Q: The target is a barstar (barnase inhibitor) domain-containing protein from Bacteroidaceae: MKGIFFVENSNEYRAPDTYLAYVSPVDDVQDLYVKLAETLDFPNYFGENWDALIDFYRDFTWIEQKAIVIFHENLSGLSDLELEKYLGCVLICLDTWSDGLEHCISFVFSHQDERRIFHILSDKMNEMRNV

The starting binder is a nanobody: QVQLQESGGGLVQAGGSLRLSCAASGSNFSDNNYGWYRQAPGKQRELLASILPGNITVYADSVKDRFTISRDNAKNTVYLQINSLKPEDTAVYYCNSRVLLDDGTVEDYWGQGTQVTVSS

The two are predicted to dock like this:
Amino acid sequence: MKGIFFVENSNEYRAPDTYLAYVSPVDDVQDLYVKLAETLDFPNYFGENWDALIDFYRDFTWIEQKAIVIFHENLSGLSDLELEKYLGCVLICLDTWSDGLEHCISFVFSHQDERRIFHILSDKMNEMRNV
Amino acid sequence: QVQLQESGGGLVQAGGSLRLSCAASGSNFSDNNYGWYRQAPGKQRELLASILPGNITVYADSVKDRFTISRDNAKNTVYLQINSLKPEDTAVYYCNSRVLLDDGTVEDYWGQGTQVTVSS
């Protein structure tokens, strides 16, 4: 799946001409919103809900760099339902920027979260193909 | 399907340098991530560096100032430059690619490894 990657450890990143957004371990969905708004420099009118997050993930006009990488260190603070909803936002973001013209988006997750993310993404893809 | 072949290992004096190469075959080289790992005798395999699309690099704290990962999309090759080598860097070095497939499964592809030995 293009745009989703997993790393085992390390929070140090180097990349030319890339906006690097680092999200430290998330305690709950409210903490996720706050940390995303901070590291991605969301405009101050962010409404802190899934629909508002989708709007910003489809926008990024305040970010100059074409390449944007969003790194999640640990998402174990989210319930499976909350993680499923967030991954829905991630898939919408990746689809929005799939042509790579104005932005190229990548999500980097920790190996700690791999099994949960993998399971949820597998279910979503089966739903799309087996309707 | 990805196949990986490492080269460039060998014996080197402490303070020296080596460049390891990982030749990748298969489709979509530029879309994949690649990592370098090492395993010393009696130790667990450890991640040293990863490179993602767009040349985004991740390094372990223990090696970030001495090791540099890079790639050449035209040659389908990933490199690890290892400088200021120490005897503690002696290990088998492995190239890896972790691929998230369209059905949501994750597959790991590993090379056979290349030995690096650092003499004092």
């Amino acid at each position: 799946m293009k745009g989703i990657f997993f790393v085992e450890n390390s929070n140090e990143y180097r990349a030319p001409d890339t906006y690097l957004a680092y999200v430290s371990p998330v305690d709950d969905v409210q903490d996720l919103y706050v940390k995303l708004a901070e590291t991605l420099d969301f405009p101050n009118y962010f409404g802190e809900n899934w629909d508002a997050l989708i709007d910003f993930y489809r926008d990024f006009t305040w970010i100059e760099q074409k390449a944007i990488v969003i790194f999640h260190e640990n998402l174990s603070g989210l319930s499976d339902l909350e993680l499923e909803k967030y991954l829905g936002c991630v898939l919408i973001c990746l689809d929005t920027w799939s042509d790579g013209l104005e932005h190229c988006i990548s999500f980097v997750f920790s190996h700690q979260d791999e099994r949960r993310i993998f399971h949820i993404l597998s279910d979503k893809m089966n739903e799309m193909r087996n309707v | 399907q990805v196949q990986l072949q490492e080269s460039g290992g060998g014996l080197v004096q402490a303070g020296g340098s080596l460049r390891l190469s990982c030749a990748a075959s298969g489709s979509n080289f530029s879309d994949n991530n690649y990592g370098w790992y090492r395993q010393a005798p009696g130790k667990q395999r450890e991640l040293l560096a990863s490179i993602l699309p767009g040349n985004i690099t991740v390094y372990a704290d223990s090696v970030k100032d001495r090791f540099t990962i890079s790639r050449d999309n035209a040659k389908n090759t990933v490199y690890l430059q290892i400088n200021s080598l120490k005897p503690e860097d002696t290990a088998v070095y492995y190239c890896n690619s972790r691929v998230l497939l369209d059905d949501g499964t994750v597959e790991d592809y590993w090379g056979q490894g290349t030995q690096v030995t650092v003499s004092s």

Where do they meet?

A: CDR1 and CDR2 reach the target's strand residue F5, and CDR2 also follows the target loop around Y13 and R14. CDR3 spans the target's N-terminus and a helical face bearing H111, E114 and F118. Numbering is sequential along each chain, without an antibody scheme. All structures and outcomes here are computed, and none is measured by experiment.

Q: The first trial mutates the nanobody's CDR3 with R98K, L100S and L101N. What is the consequence for binding?

A: Reduced binding is predicted, and the variant cannot be placed reliably. R98 had a hydrogen bond to target H111 and a salt bridge to E114, while L100 lay against target M1 and I4. Shorter lysine and small, polar serine may replace them poorly, but the mutations cannot be judged separately.

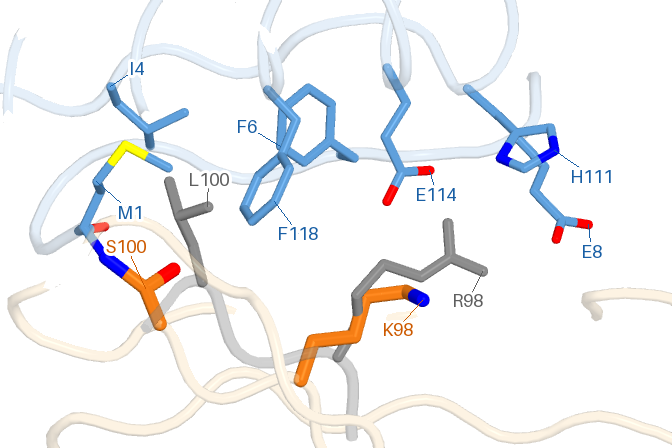
L100S and R98K near target M1, I4, H111 and E114, with old side chains gray, new ones orange and target residues blue. Only one of the repeated predictions is pictured each time, with dashes for its possible hydrogen bonds; some don't hold up in repeat predictions, and the text doesn't count them.

Q: What is the effect of N33F, P53L and V58T?

A: Negative, in the prediction, again with no dependable placement. Binder N33 and P53 both rested on target F5, and V58 on target Y13. Larger residues might crowd F5, though that is only an inference.

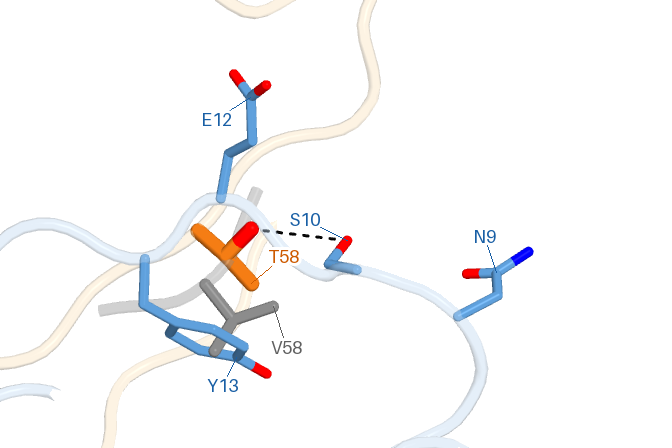
V58T beside target N9, S10, E12 and Y13.

Q: Is V58H alone deleterious?

A: No, it is predicted to be highly advantageous, and it becomes the current lead. This CDR2 valine lay only against target Y13, whereas histidine also reaches N9 and E12. A polar ring plausibly suits a loop that mixes aromatic and polar groups. Binder Y37 also gains a hydrogen bond to target E8, while binder I56 settles against target Y13 and binder R98 against target H111.

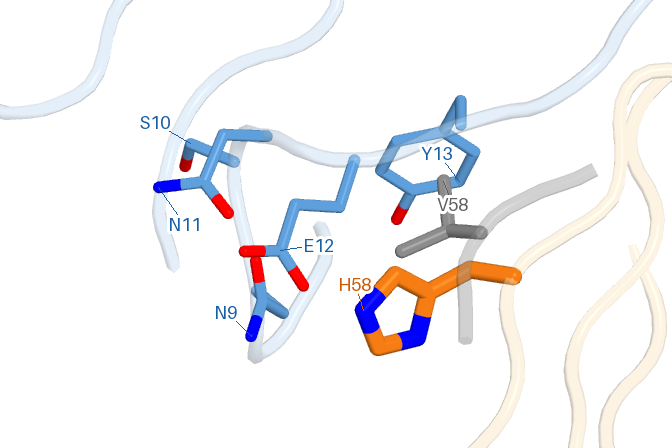
V58H with the target loop from N9 to Y13.

Q: Were the binder to carry G104L, how would it fare?

A: Likely on par with the current lead, which stays. The CDR3 glycine only grazes the target helix, and leucine sits against its L121, S122 and M125. There seems to be room, but the added contact brings no clear gain.

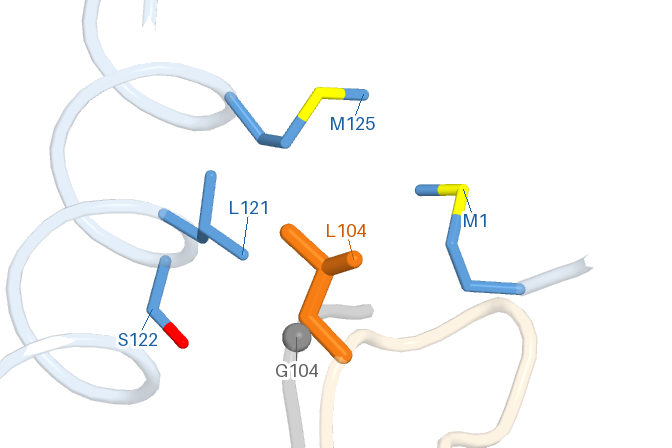
G104L facing target L121, S122 and M125.

Q: Does N55G improve complementarity?

A: No, modelled binding worsens. In CDR2, N55 brushes target R14, A15 and P16. Glycine loses the light touch on A15, and binder Y37 loses its hydrogen bond to target E8. A more flexible CDR2 could be responsible.

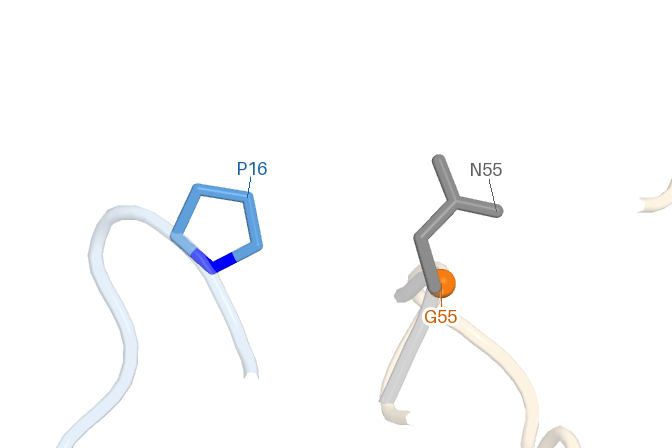
N55G next to target P16.

Q: True or false: with T57I and L101T, the nanobody binds less tightly than the current lead.

A: False; it is predicted to bind more tightly, and both mutations are carried forward. CDR2 position 57 keeps its main-chain hydrogen bond with target R14, and CDR3 position 101 still just skims target M1. These contacts explain neither the gain nor which mutation supplies it.

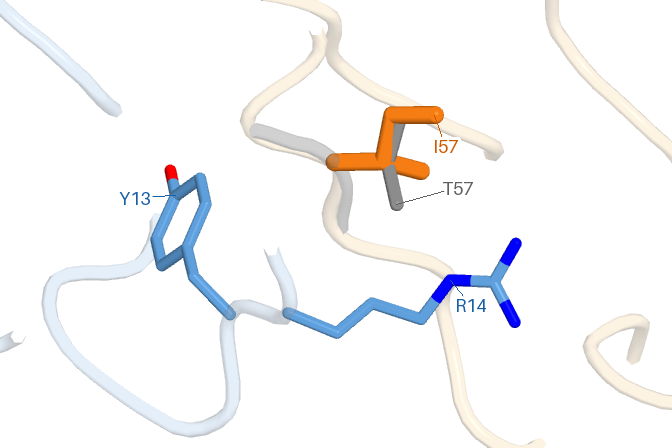
T57I alongside target Y13 and R14.

Q: What do Y34H, G54R and G104V together do to binding?

A: They reduce it, by prediction. Binder position 34 has no lasting contact either way. Position 54, formerly just grazing target P16, now meets C104 and hydrogen-bonds to S106 on the target. Binder V104 lies against target F118 and L121. However, binder N33 leaves target F5, binder T105 leaves target F118, and the Y37 bond to target E8 goes. The new contacts may come at the expense of the existing fit.

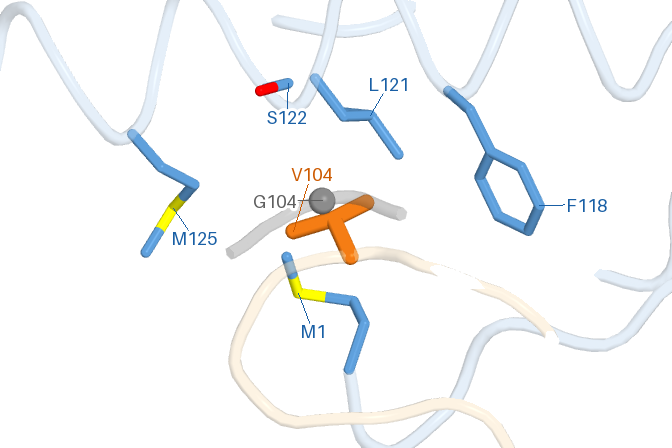
G104V near target F118, L121, S122 and M125.

Q: A verdict on L52Y with L100I?

A: Negative, and strongly so in the prediction, with no trustworthy complex. Binder L52 sat against target strand residues F5 and V108, and binder L100 against target M1, I4 and F6. A bulky tyrosine or an isoleucine branching close to the backbone could upset these fits, and either might be the cause.

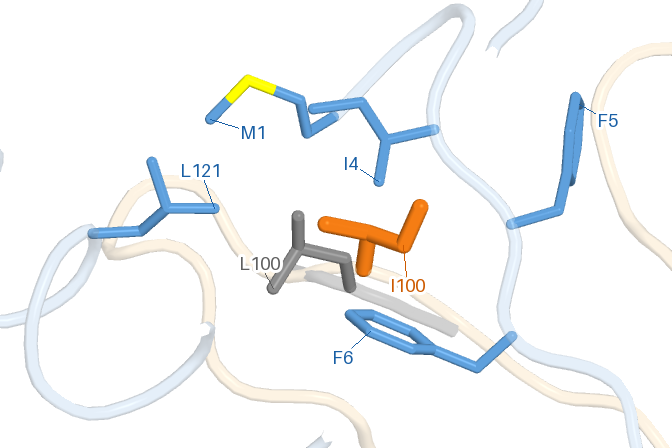
L100I near target M1, I4 and F6, with the variant laid onto the earlier design's pose.

Q: Is I57F with L100Y harmful?

A: Yes, it is predicted to be deleterious. Binder F57 keeps the main-chain bond to target R14 and adds side-chain contact there. Binder Y100 keeps target F6, reaches F118 and hydrogen-bonds to E114, but gives up I4 and the main-chain bond to M1. Binder N33 also leaves target F5, and binder Y37 and L47 leave target E8. These losses may outweigh the gains.

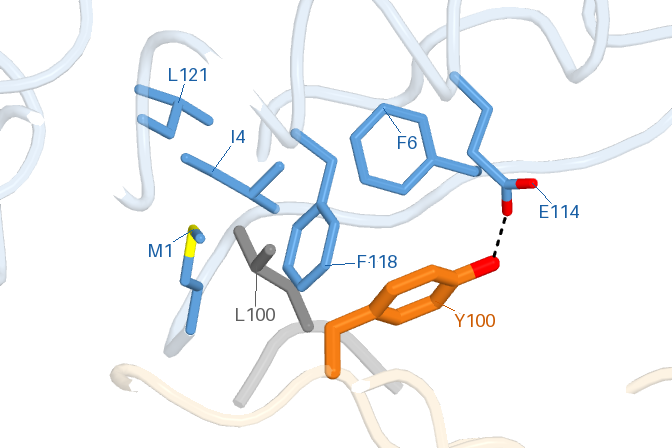
L100Y among target M1, I4, F6, E114 and F118.

Q: How would a binder carrying D31Y and P53L fare?

A: Likely far worse than the current lead, and its position on the target is uncertain. D31Y removes a CDR1 acid lying against positively charged target K2, and P53L replaces the rigid proline on target F5. Both trials containing P53L lose a reliable placement, which casts suspicion on it without isolating it.

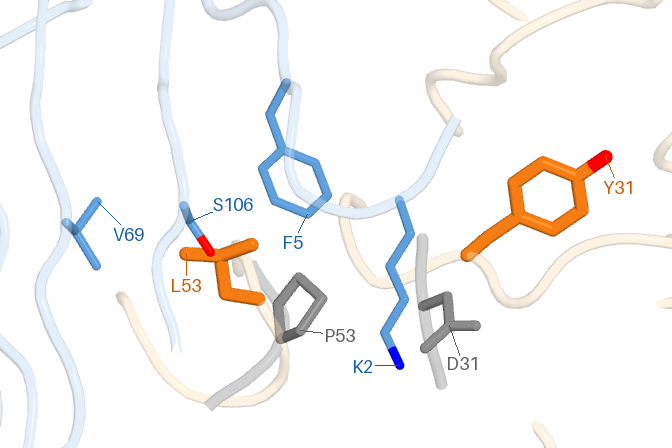
P53L and D31Y near target K2, F5, V69 and S106, with the variant laid onto the earlier design's pose.

Q: Does I57D make a better fit?

A: No, predicted binding worsens. Aspartate might seem a partner for target R14, but no salt bridge appears, only the same main-chain bond. Neighbouring binder I56 loses target V69, suggesting a shift in how CDR2 sits.

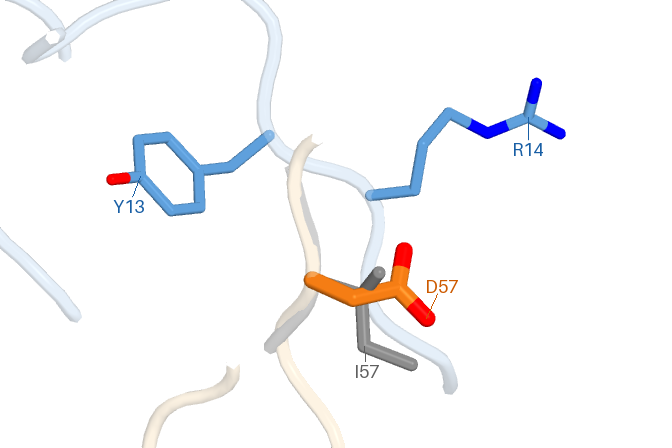
I57D beside target Y13 and R14.

Q: True or false: G104R binds less tightly than the current lead.

A: True, as modelled. Glycine lay near target F118, L121, S122 and M125, while arginine only brushes F118. Binder L100 trades target I4 for F118, and binder N33 and T105 lose target F5 and F118 respectively. Since leucine is tolerated here, a long, charged side chain probably suits this largely nonpolar patch poorly.

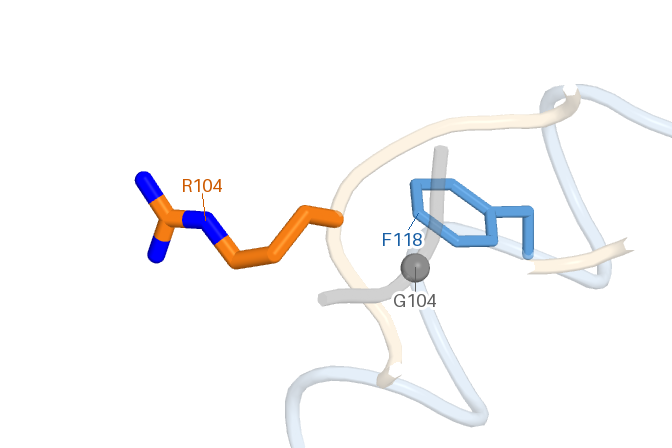
G104R near target F118, with the old binder laid onto the new pose.

Q: Sum up N55L with D102Y.

A: Reduced binding is expected. Binder L55 makes firmer contact with target P16, but Y102 in CDR3 finds no steady partner where aspartate brushed target M1 and M125. Binder L100 also loses target I4, which may contribute.

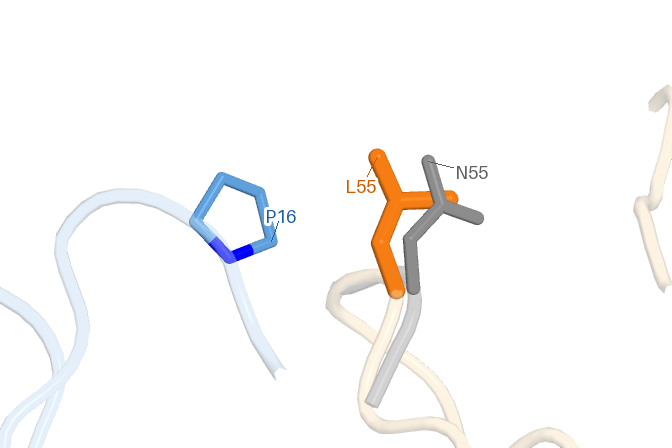
N55L against target P16.

Q: And G54Y, I57M and V106I?

A: Negative, by a large predicted margin. Binder Y54 moves from target P16 to target A67 and C104, M57 keeps the bond to target R14, and I106 in CDR3 adds target F118 to F6 and E114. Meanwhile binder H58 loses a hydrogen bond to target N9, and binder L100 loses target I4 and F6. The added bulk may push the binder off these contacts.

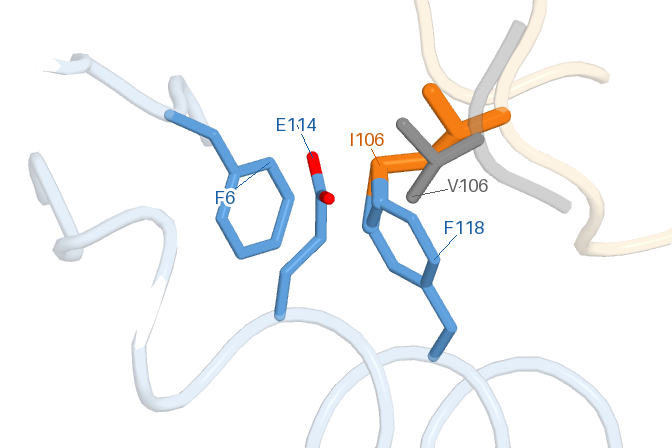
V106I with target F6, E114 and F118.

Q: Is L100F deleterious?

A: No, it is predicted to be neutral, so leucine stays. Phenylalanine keeps the main-chain bond to target M1 and contact with M1 and F6, exchanging I4 for L121. An aromatic ring can therefore fit. The tyrosine variant lost that bond, but it also carried I57F, so the hydroxyl cannot be singled out.

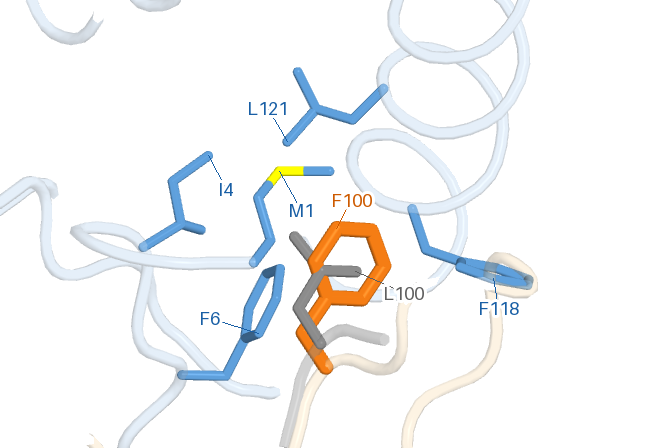
L100F among target M1, I4, F6, F118 and L121.

Q: How would the binder do with N32R, N33Q and G104V?

A: Likely better, and this becomes the current lead. In CDR1, R32 gives up asparagine's faint touch on target F5. The longer Q33 stays on F5 and adds a hydrogen bond to the backbone of target F6. Binder V104 covers target F118, L121, S122 and M125, where glycine only grazed them. Binder N55 gains target P16, although the L52 contact with target F5, the H58 bond to target N9 and the T105 contact with target F118 go. Q33 and V104 are plausible contributors, but neither is isolated, and G104V also appeared in a weaker variant.

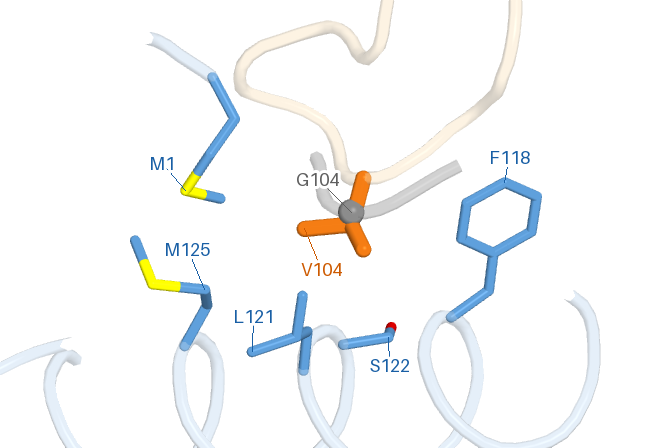
G104V against target F118, L121, S122 and M125.

Q: Do P53T, Y59H and V106F improve complementarity?

A: No, computed binding worsens greatly. Binder T53 still meets target F5, and F106 adds target E114 to F118. But H59 in CDR2 loses tyrosine's contact with target R14, binder N55 leaves target P16, and binder L100 leaves target I4. New contacts from binder L52 to target F5 and Y13 apparently do not compensate.

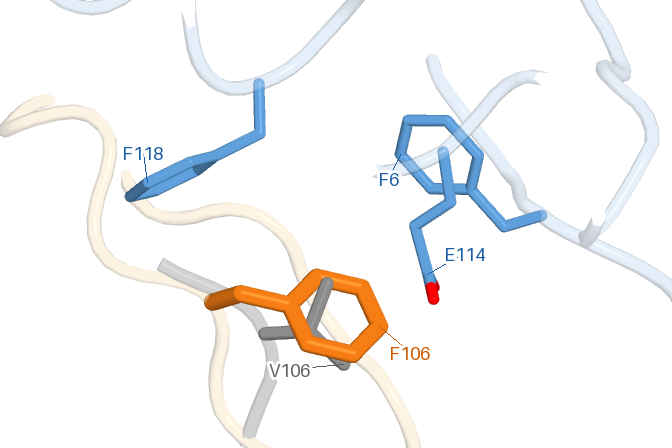
V106F near target F6, E114 and F118.

Q: Which design is best overall?

A: The one carrying N32R, N33Q, T57I, V58H, L101T and G104V. It is predicted to bind far better than the start, with a confidently modelled interface: QVQLQESGGGLVQAGGSLRLSCAASGSNFSDRQYGWYRQAPGKQRELLASILPGNIIHYADSVKDRFTISRDNAKNTVYLQINSLKPEDTAVYYCNSRVLTDDVTVEDYWGQGTQVTVSS

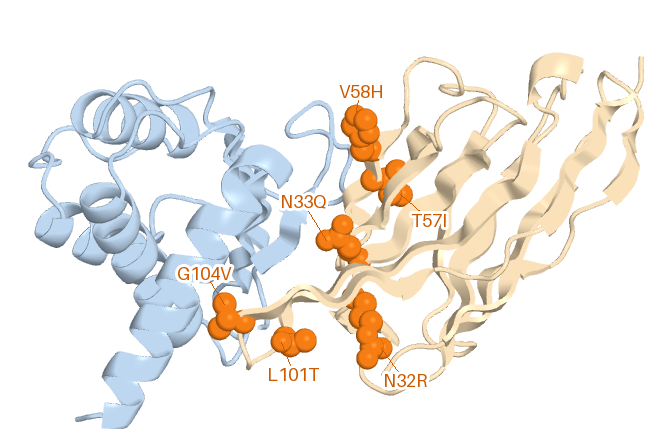
The whole final complex, with the target pale blue, the binder pale orange and the side chains that differ from the start as orange spheres.

Q: What does this target want from a binder?

A: Along the target's loop, the predictions favor histidine at binder position 58, the clearest single gain, facing N9, E12 and Y13. Beside it they favor nonpolar I56, I57 with its main-chain bond to target R14, and aromatic Y59. On the target's strands, the best model uses binder L52, P53 and a glutamine at 33 that reaches the backbone.

In CDR3, they favor keeping R98 for target H111 and E114, leucine or phenylalanine at 100 for target M1 and F6, and compact, nonpolar valines at 104 and 106 against the helix.

They disfavor glycine at binder position 55, aspartate at 57 and arginine at 104. Bulky residues at 54, larger ones at 106 and replacements for P53 also fare poorly, though only ever in combination. Extra contact often fails to help when the existing hold on the target's N-terminal strand slips.